The target is a thioredoxin-like [2Fe-2S] ferredoxin from Bacillota.

Target sequence: MLTITVCVGSSCHLNGSYRVIEEFQRLIKEEGLENRVNLKAGFCLGNCTRAVTVKIGDEIVGPVSVESVSDLIASIKNGEFMEGKTR

Starting nanobody (VHH), numbered sequentially along the chain: EVQLLESGGGEVQPGGSLRLSCAASGFTFSSSTMSWYRQAPGKQREWVSTIYSGGSTYYAESVKGRFTISRDNAKNTLYLQMSSLRAEDTAVYYCAKLKGDEGEFDVRDGGLFYWGQGTLVTVKP

Folding the sequences together gives this model.
């Protein structure tokens, strides 16, 4: 199980995180990834920018927009992200 | 068990004012992140304002200078003071509690928020 965490910390882009989470939810269901990924929200420190920050496995990715979520989902499907242990 | 009950909606003339209230129960209100959203007929729900547990406030550009979000932790109540109201502000206004207070929380099967049932604000043309 790969963990995707969308940052919702004290920042002015909480509205952006809401939309990014919705797009992840939609694509996870549409692409049949429910058994491969966990989707979480989390409070992140020190990354108060105008763009959404997302952690995928061990990798921190940002800025993330609603438009870029599909590219991230494609990378996940191709096994391009790892979480500590891979087996 | 999270309950959010909005009140204070009604009809108002352009340029008028209303104060919305949201009575909260079922969670530790003082540590929560609270938001207002609104939805006009035929439109997507849109973010209005957020207040964090530390008191920091943020506003959508369309309402800056006209709306003020506040909280009373002793009364477990979230407020939205609306002034200089326009026809474009006509919507159902929703109180929203962010599901987590700190750390990580699961959002796969639910949204980011617990939602109230809404209160209607109508600004007459």
């Amino acid at each position: 199980m790969l963990t995707i965490t969308v940052c919702v910390g004290s920042s002015c882009h909480l509205n952006g995180s809401y939309r990014v989470i919705e797009e992840f939810q939609r694509l996870i269901k549409e692409e049949g990834l429910e058994n491969r990924v966990n989707l979480k929200a989390g409070f992140c420190l020190g990354n108060c920018t105008r763009a959404v920050t997302v952690k995928i496995g061990d990798e921190i990715v940002g800025p993330v927009s609603v438009e870029s979520v599909s590219d991230l989902i494609a990378s996940i499907k191709n096994g391009e992200f790892m979480e500590g242990k891979t087996r | 068990e999270v309950q959010l009950l909005e009140s204070g909606g009604g009809e108002v003339q352009p340029g008028g004012s209303l104060r919305l209230s949201c009575a909260a129960s079922g969670f530790t209100f003082s540590s929560s992140t609270m938001s207002w959203y609104r939805q006009a007929p035929g439109k997507q729900r849109e973010w209005v304002s957020t207040i964090y547990s530390g008191g920091s406030t943020y506003y959508a550009e369309s309402v800056k200078g006209r709306f003020t979000i506040s909280r009373d932790n002793a009364k477990n109540t979230l407020y939205l003071q609306m002034s200089s109201l326009r026809a474009e502000d006509t919507a159902v206004y929703y109180c929203a509690k962010l599901k987590g207070d700190e750390g990580e929380f699961d959002v796969r099967d639910g949204g980011l928020f617990y939602w109230g049932q809404g209160t209607l604000v109508t600004v007459k043309p």

All structures and binding effects described here are model predictions, and none should be taken as an experimental observation.

The first step applies E104→L to CDR3 of the starting nanobody, which is the initial template. Under this mutation, the interface is predicted to become much weaker. The original glutamate lies against T5 and K40 in the target's strands, whereas the leucine variant cannot be placed on the target with confidence. Leucine may be a poor neighbour for a hydroxyl and a positively charged amine, although no salt bridge is modelled for the glutamate. The template keeps E104.

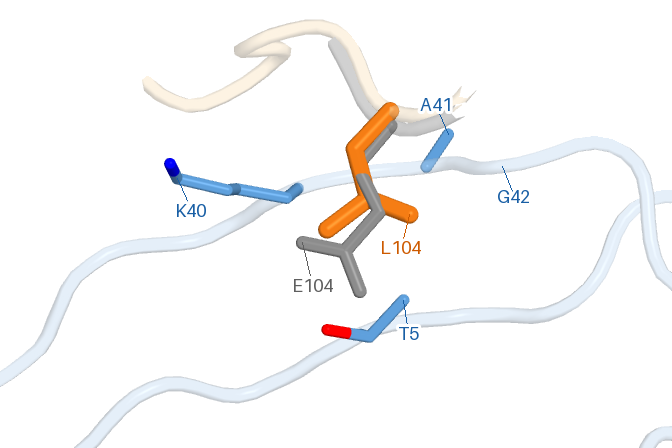
E104→L beside target T5, K40, A41 and G42, with the old side chain in gray, the new one in orange and target residues in blue. Dashes in these pictures mark polar contacts in a single prediction; the description keeps to bonds found in a majority of the models.

Following G103→Y, one position earlier in the loop, the complex is expected to be far less stable. The glycine forms a main-chain hydrogen bond with target F43, and with tyrosine in its place no reliable binding mode emerges. Glycine permits close approaches and backbone angles that other residues disfavor, and this pairing may depend on that freedom. The mutation is discarded.

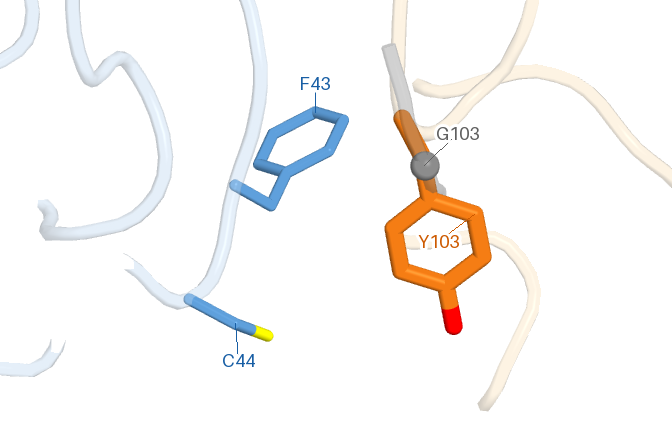
G103→Y shown with target F43 and C44.

With F113→Y, near the end of CDR3, the nanobody likely ranks above the template as a binder. Phenylalanine touches L14 and Y18 on the target's helical surface, while tyrosine retains only Y18. Elsewhere, binder R108 gains a hydrogen bond from its backbone to target Q25 and comes to rest against target E34. The added hydroxyl makes the ring more polar but has no modelled hydrogen bond to the target, so the benefit may arise indirectly, from how the loop settles. Y113 enters the template.

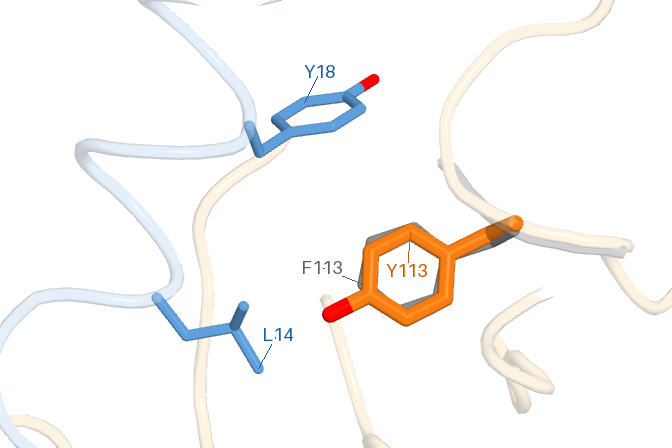
F113→Y shown with target L14 and Y18.

The next mutation, V107→W in the middle of CDR3, is a probable impairment, and a large one. Valine nestles among target I21, L39, K40 and A41, where helix meets strand, and its backbone hydrogen-bonds to target Q25 and to the main chain of L39. The tryptophan variant has no dependable modelled position. An indole is presumably too large to occupy this space while the two backbones stay paired, and V107 is retained.

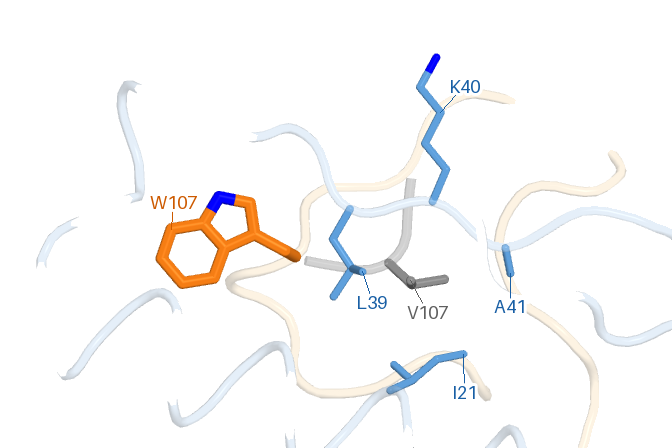
V107→W laid onto the template's pose, among target I21, L39, K40 and A41.

For G103→R together with E104→D, the interface is likely worse than that of the template. Arginine loses the glycine's main-chain bond to target F43 and only grazes that residue and A41. The shorter acid at position 104 leaves target T5, lying instead against G42 and hydrogen-bonding to the F43 backbone. Binder E102 also reaches target F43, but binder Y52 loses it, and binder R108 no longer rests on target E34 and L39. The loop appears to rearrange at a net cost that cannot be assigned to either mutation alone. Neither is kept.

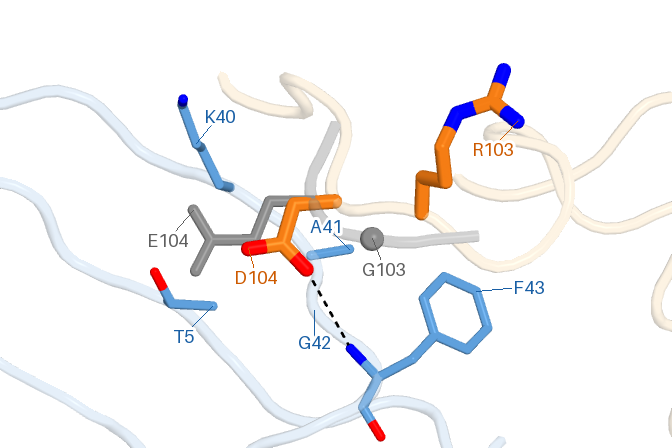
G103→R and E104→D shown with target T5, K40, A41, G42 and F43.

Under Y58→R, in CDR2, the predicted interface becomes stronger. Tyrosine leans on S11 in a target loop, whereas arginine hydrogen-bonds to the backbone of the adjacent S10. A long, flexible donor is well suited to reaching an exposed carbonyl, which may explain the gain. It comes despite the loss of a bond from binder Y52 to the target V8 backbone and of the packing between binder R108 and target E34. R58 is carried forward with Y113.

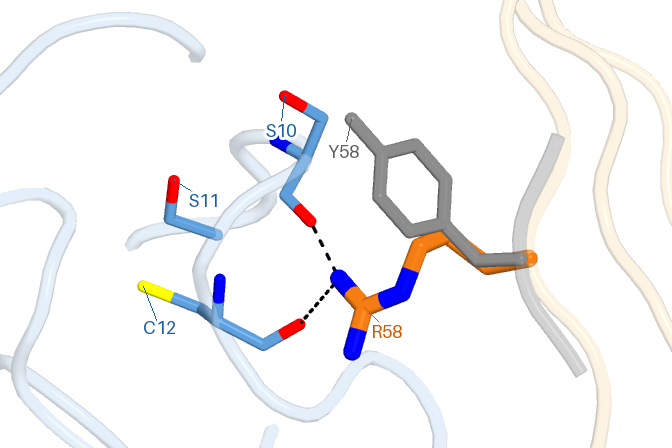
Y58→R shown with target S10, S11 and C12.

Following the paired CDR3 mutations R108→N and G111→Q, the complex is computed to be more stable. Asparagine gives up the arginine residue's hydrogen bonds to target Q25 and E34 but preserves its packing and main-chain pairing with target L39. It also adds bonds to target N38 and to the L39 backbone. Position 111, which had only brushed target Q25, now makes no persistent contact.

In the same step, binder Y52 gains a bond to the target G9 backbone and binder L98 gains contact with target V8, while binder V107 loses its bond to target Q25. A short amide seems a good match for the edge of the target strand, but the two mutations are not tested apart, so the credit belongs to the pair. Both join the template.

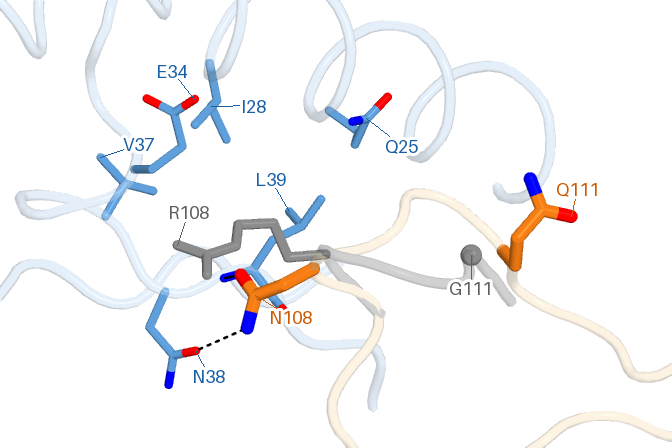
R108→N and G111→Q shown with target Q25, I28, E34, V37, N38 and L39.

With G110→K, also in CDR3, the nanobody is expected to rank far below the template. The glycine skims I21, E22 and Q25 on the target helix, and the lysine variant yields no trustworthy complex. Light contact evidently need not mean spare room: the loop may pass too close to the helix for a side chain, or may need glycine in order to turn. G110 stays.

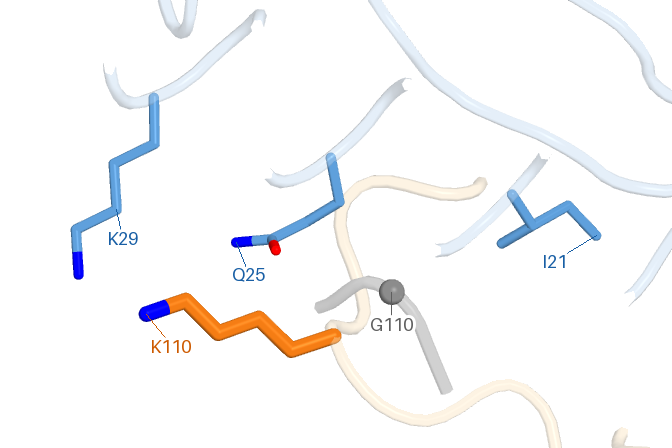
G110→K laid onto the template's pose, near target I21, Q25 and K29.

Combining Y52→R with R58→S in CDR2 probably leaves binding about unchanged. Y52 bonds to the target G9 backbone and lies against target G9, S10, L14 and F43. Arginine keeps only the G9 interactions, but adds hydrogen bonds to target S11 and the V8 backbone. Serine at 58 exchanges the bond to target S10 for bonding and packing with S11, which binder T50 now touches too. New polar contacts seem to offset the lost aromatic packing, suggesting that this target loop can be engaged in more than one way. The template remains as it was.

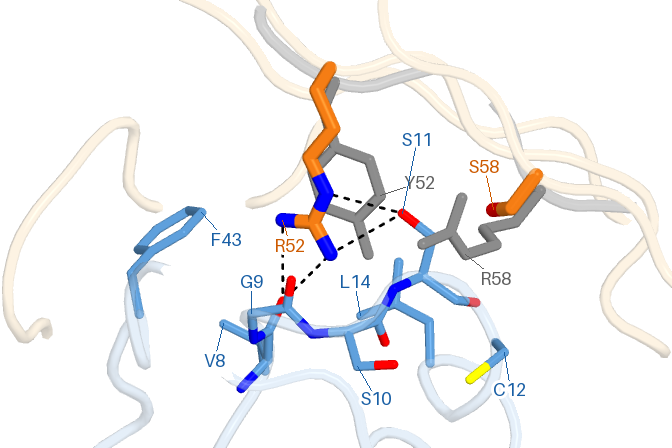
Y52→R and R58→S shown with target V8 to C12, L14 and F43.

The interface formed with T50→F and R58→Q, both in CDR2, is likely much worse than the template's. Phenylalanine contacts target L14, as threonine did, and glutamine trades the bond to target S10 for packing and hydrogen bonds at S11. Meanwhile, the unmutated binder Y52 loses its packing against target G9, S10 and L14. The bulky new ring may displace Y52, although a contribution from glutamine cannot be excluded. The pair is set aside.

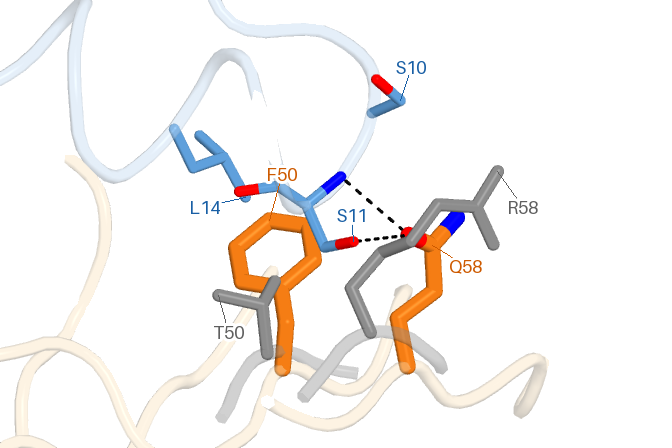
T50→F and R58→Q shown with target S10, S11 and L14.

Under D101→G, in CDR3, the modelled interface becomes far weaker. Both residues make only marginal contact with target F43, so the explanation probably lies elsewhere. Binder G103 loses its main-chain bond to F43, and binder Y52 and L98 part from target L14 and V8, respectively. New contacts of binder W47 with target L14 and binder E104 with target K40 do not appear to compensate. The aspartate may help hold the loop in a shape that glycine relaxes, and it remains in the template.

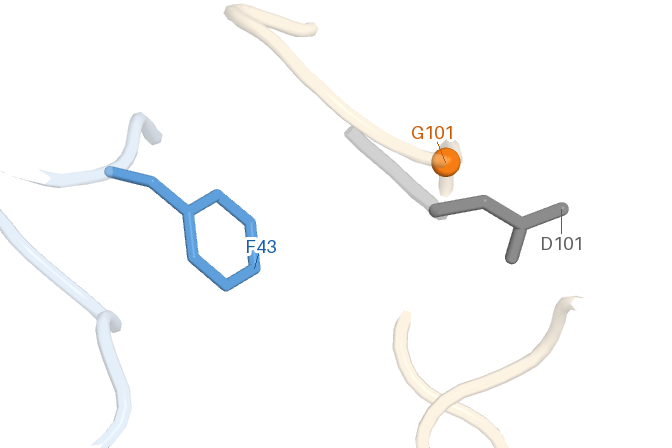
D101→G shown with target F43.

Following F105→A, the complex is predicted to be much less stable. This CDR3 phenylalanine sits against target V8, A41 and F43 while its main chain pairs with A41. The alanine variant finds no well-defined position on the target. Alanine could in principle make the same backbone bond, so the result points to the ring, and the hydrophobic surface it covers, as an anchor. F105 is kept.

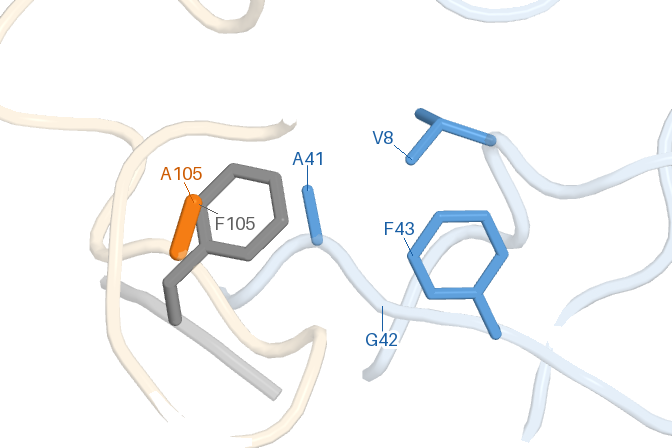
F105→A shown with target V8, A41, G42 and F43.

With V107→I, the nanobody likely falls far below the template as a binder. Isoleucine touches the same target residues as valine, namely I21, L39, K40 and A41, and keeps the backbone bond to L39. However, the neighbouring binder N108 loses its own main-chain bond to that residue. One extra methylene may be enough to lift the loop from the strand. Together with the tryptophan result, this suggests a strict size limit, and valine stays.

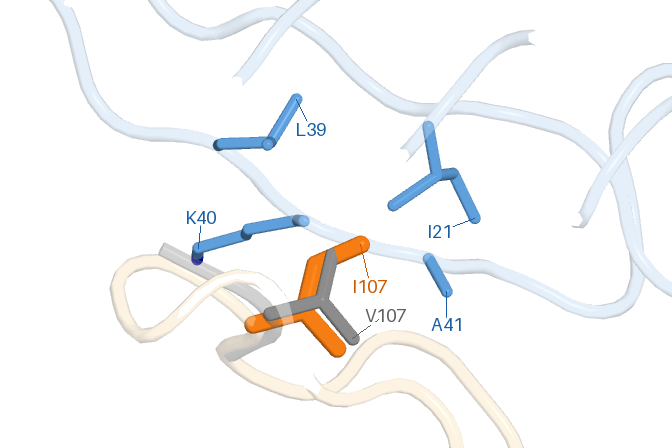
V107→I shown with target I21, L39, K40 and A41.

The CDR3 mutation D109→G probably impairs binding severely. Aspartate only just reaches target Q25, and glycine has no lasting target contact. Around it, the backbones of binder V107 and G110 gain bonds to Q25, and binder E104 meets target K40. Against this, binder N108 loses its main-chain pairing with target L39, binder F105 its contact with target F43, and binder R58 its bond to target S10. As at position 101, a peripheral aspartate seems to matter through loop conformation. The template is unchanged.

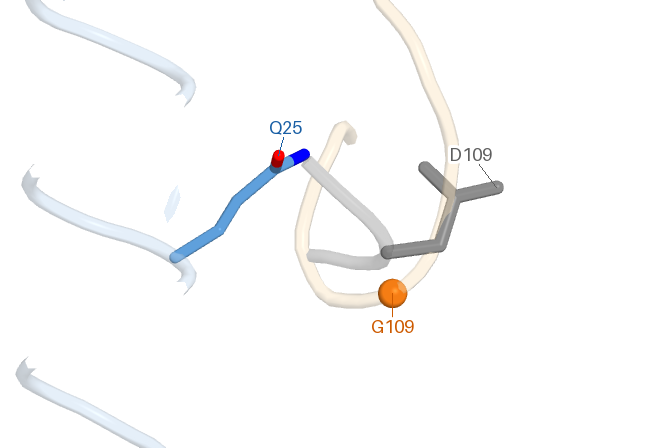
D109→G shown with target Q25.

For G110→E, the computed interface is far poorer than that of the template. Where glycine lightly touches target I21, E22 and Q25, glutamate leaves the binder without a credible placement. Since lysine and glutamate fare alike despite their opposite charges, the likelier cause is side-chain bulk or reduced backbone freedom. Glycine is again retained.

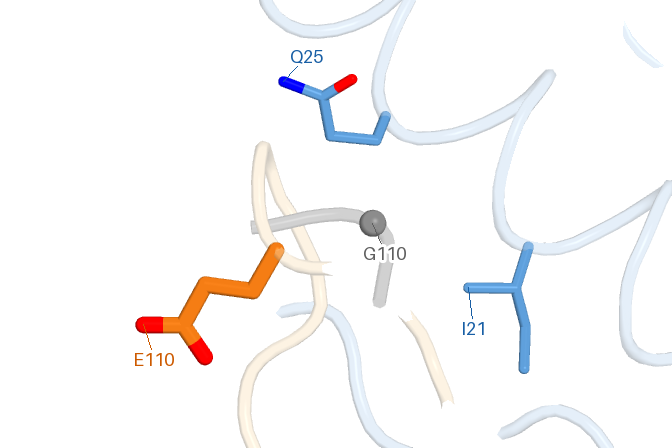
G110→E laid onto the template's pose, near target I21 and Q25.

Under S56→G in CDR2 and L98→S in CDR3, the interface is expected to weaken greatly. S56 has only a glancing contact with target S10, whereas L98 rests on target V8 and F43, and the double mutant cannot be positioned reliably. Placing a small polar residue on that hydrophobic patch is the more obvious liability, though added flexibility in CDR2 may also contribute. Neither mutation is adopted.

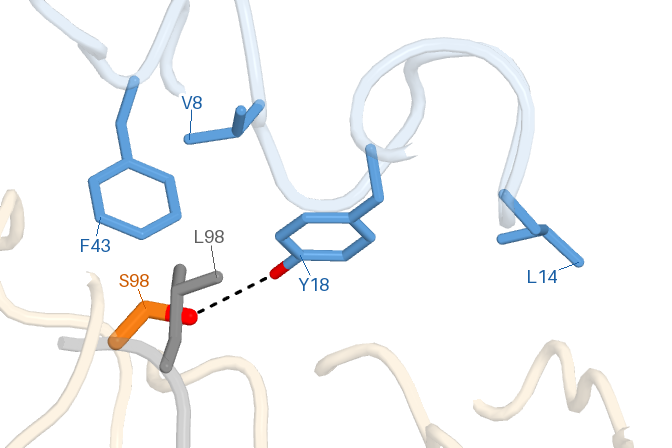
L98→S shown with target V8, L14, Y18 and F43.

Following N108→Y, the modelled complex is less stable. Asparagine hydrogen-bonds to target N38 and L39, but tyrosine makes only faint contact with target Q25 and L39, and binder L98 also slips off target V8. The rigid ring probably cannot place a polar group close to the strand as the amide does, nor accommodate the backbone pairing that both asparagine and the flexible arginine allow. N108 is kept.

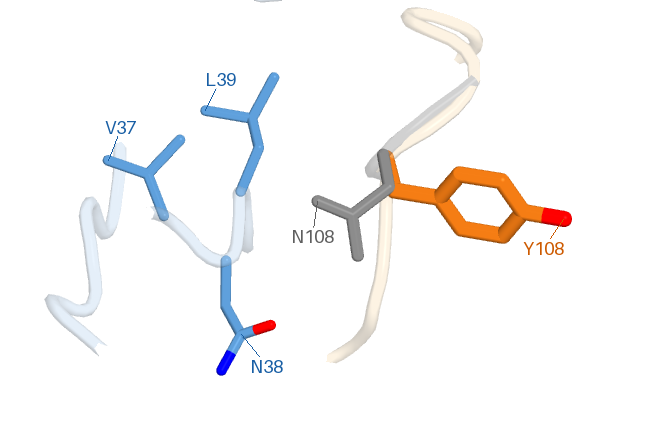
N108→Y shown with target V37, N38 and L39.

With E104→W, the nanobody is predicted to rank below the template. Glutamate's packing against target T5 gives way to tenuous contacts with target T5, K40, A41, G42 and K55. Binder Y52 separates from target S10 and L14, and binder R58 lies against target S11 instead of bonding to S10. Although the penalty is less severe than in the leucine step, both results suggest that a hydrophobic side chain is a poor replacement for glutamate beside these lysines. E104 remains.

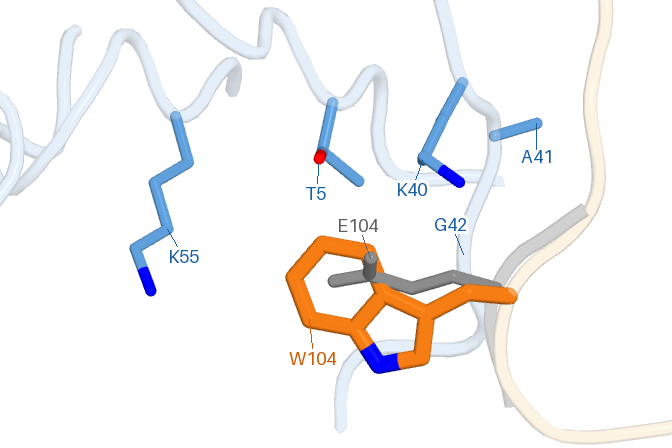
E104→W shown with target T5, K40, A41, G42 and K55.

The best design overall therefore carries Y58→R, R108→N, G111→Q and F113→Y. It is predicted to bind far better than the starting nanobody, and its interface is modelled with confidence.

Final sequence: EVQLLESGGGEVQPGGSLRLSCAASGFTFSSSTMSWYRQAPGKQREWVSTIYSGGSTRYAESVKGRFTISRDNAKNTLYLQMSSLRAEDTAVYYCAKLKGDEGEFDVNDGQLYYWGQGTLVTVKP

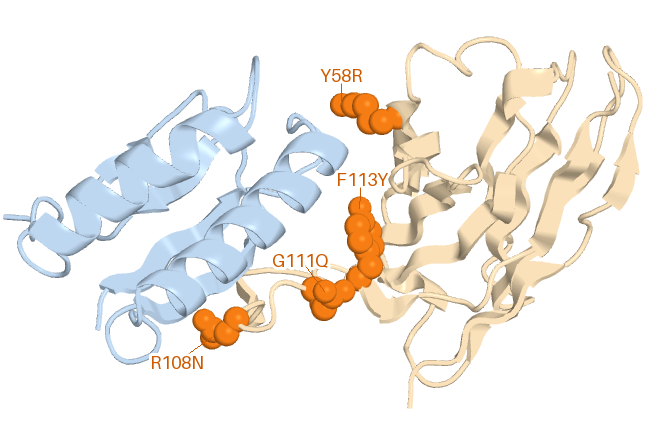
The whole final complex, with the target in pale blue, the binder in pale orange and the side chains that differ from the start as orange spheres.

Against this target, the predictions favor a CDR3 that pairs its backbone with the target's, through binder G103 with target F43, F105 with target A41, and V107 and N108 with target L39. Closely fitted hydrophobic side chains support this pairing: an aromatic ring at 105 and probably leucine at 98 over target V8 and F43, and a residue no larger than valine at 107. Glutamate is preferred at 104, as is asparagine at 108 in the company of Q111.

On either side of this core, the favored design covers target Y18 with binder Y37, L112, Y113 and W115, and offers CDR2 hydrogen-bond donors to the target loop around G9 to S11. Y52 with R58 serves there about as well as R52 with S58. The binder framework also reaches target R19 through Q44 and R45, and target N15 through W47, though no step tests these positions.

The predictions disfavor side chains in place of binder G103 and G110, glycine in place of D101 and D109, hydrophobic residues at 104, tyrosine at 108 and possibly added bulk at 50. Several of these positions scarcely touch the target, so preserving the shape of CDR3 appears to matter as much as choosing the residues that make contact.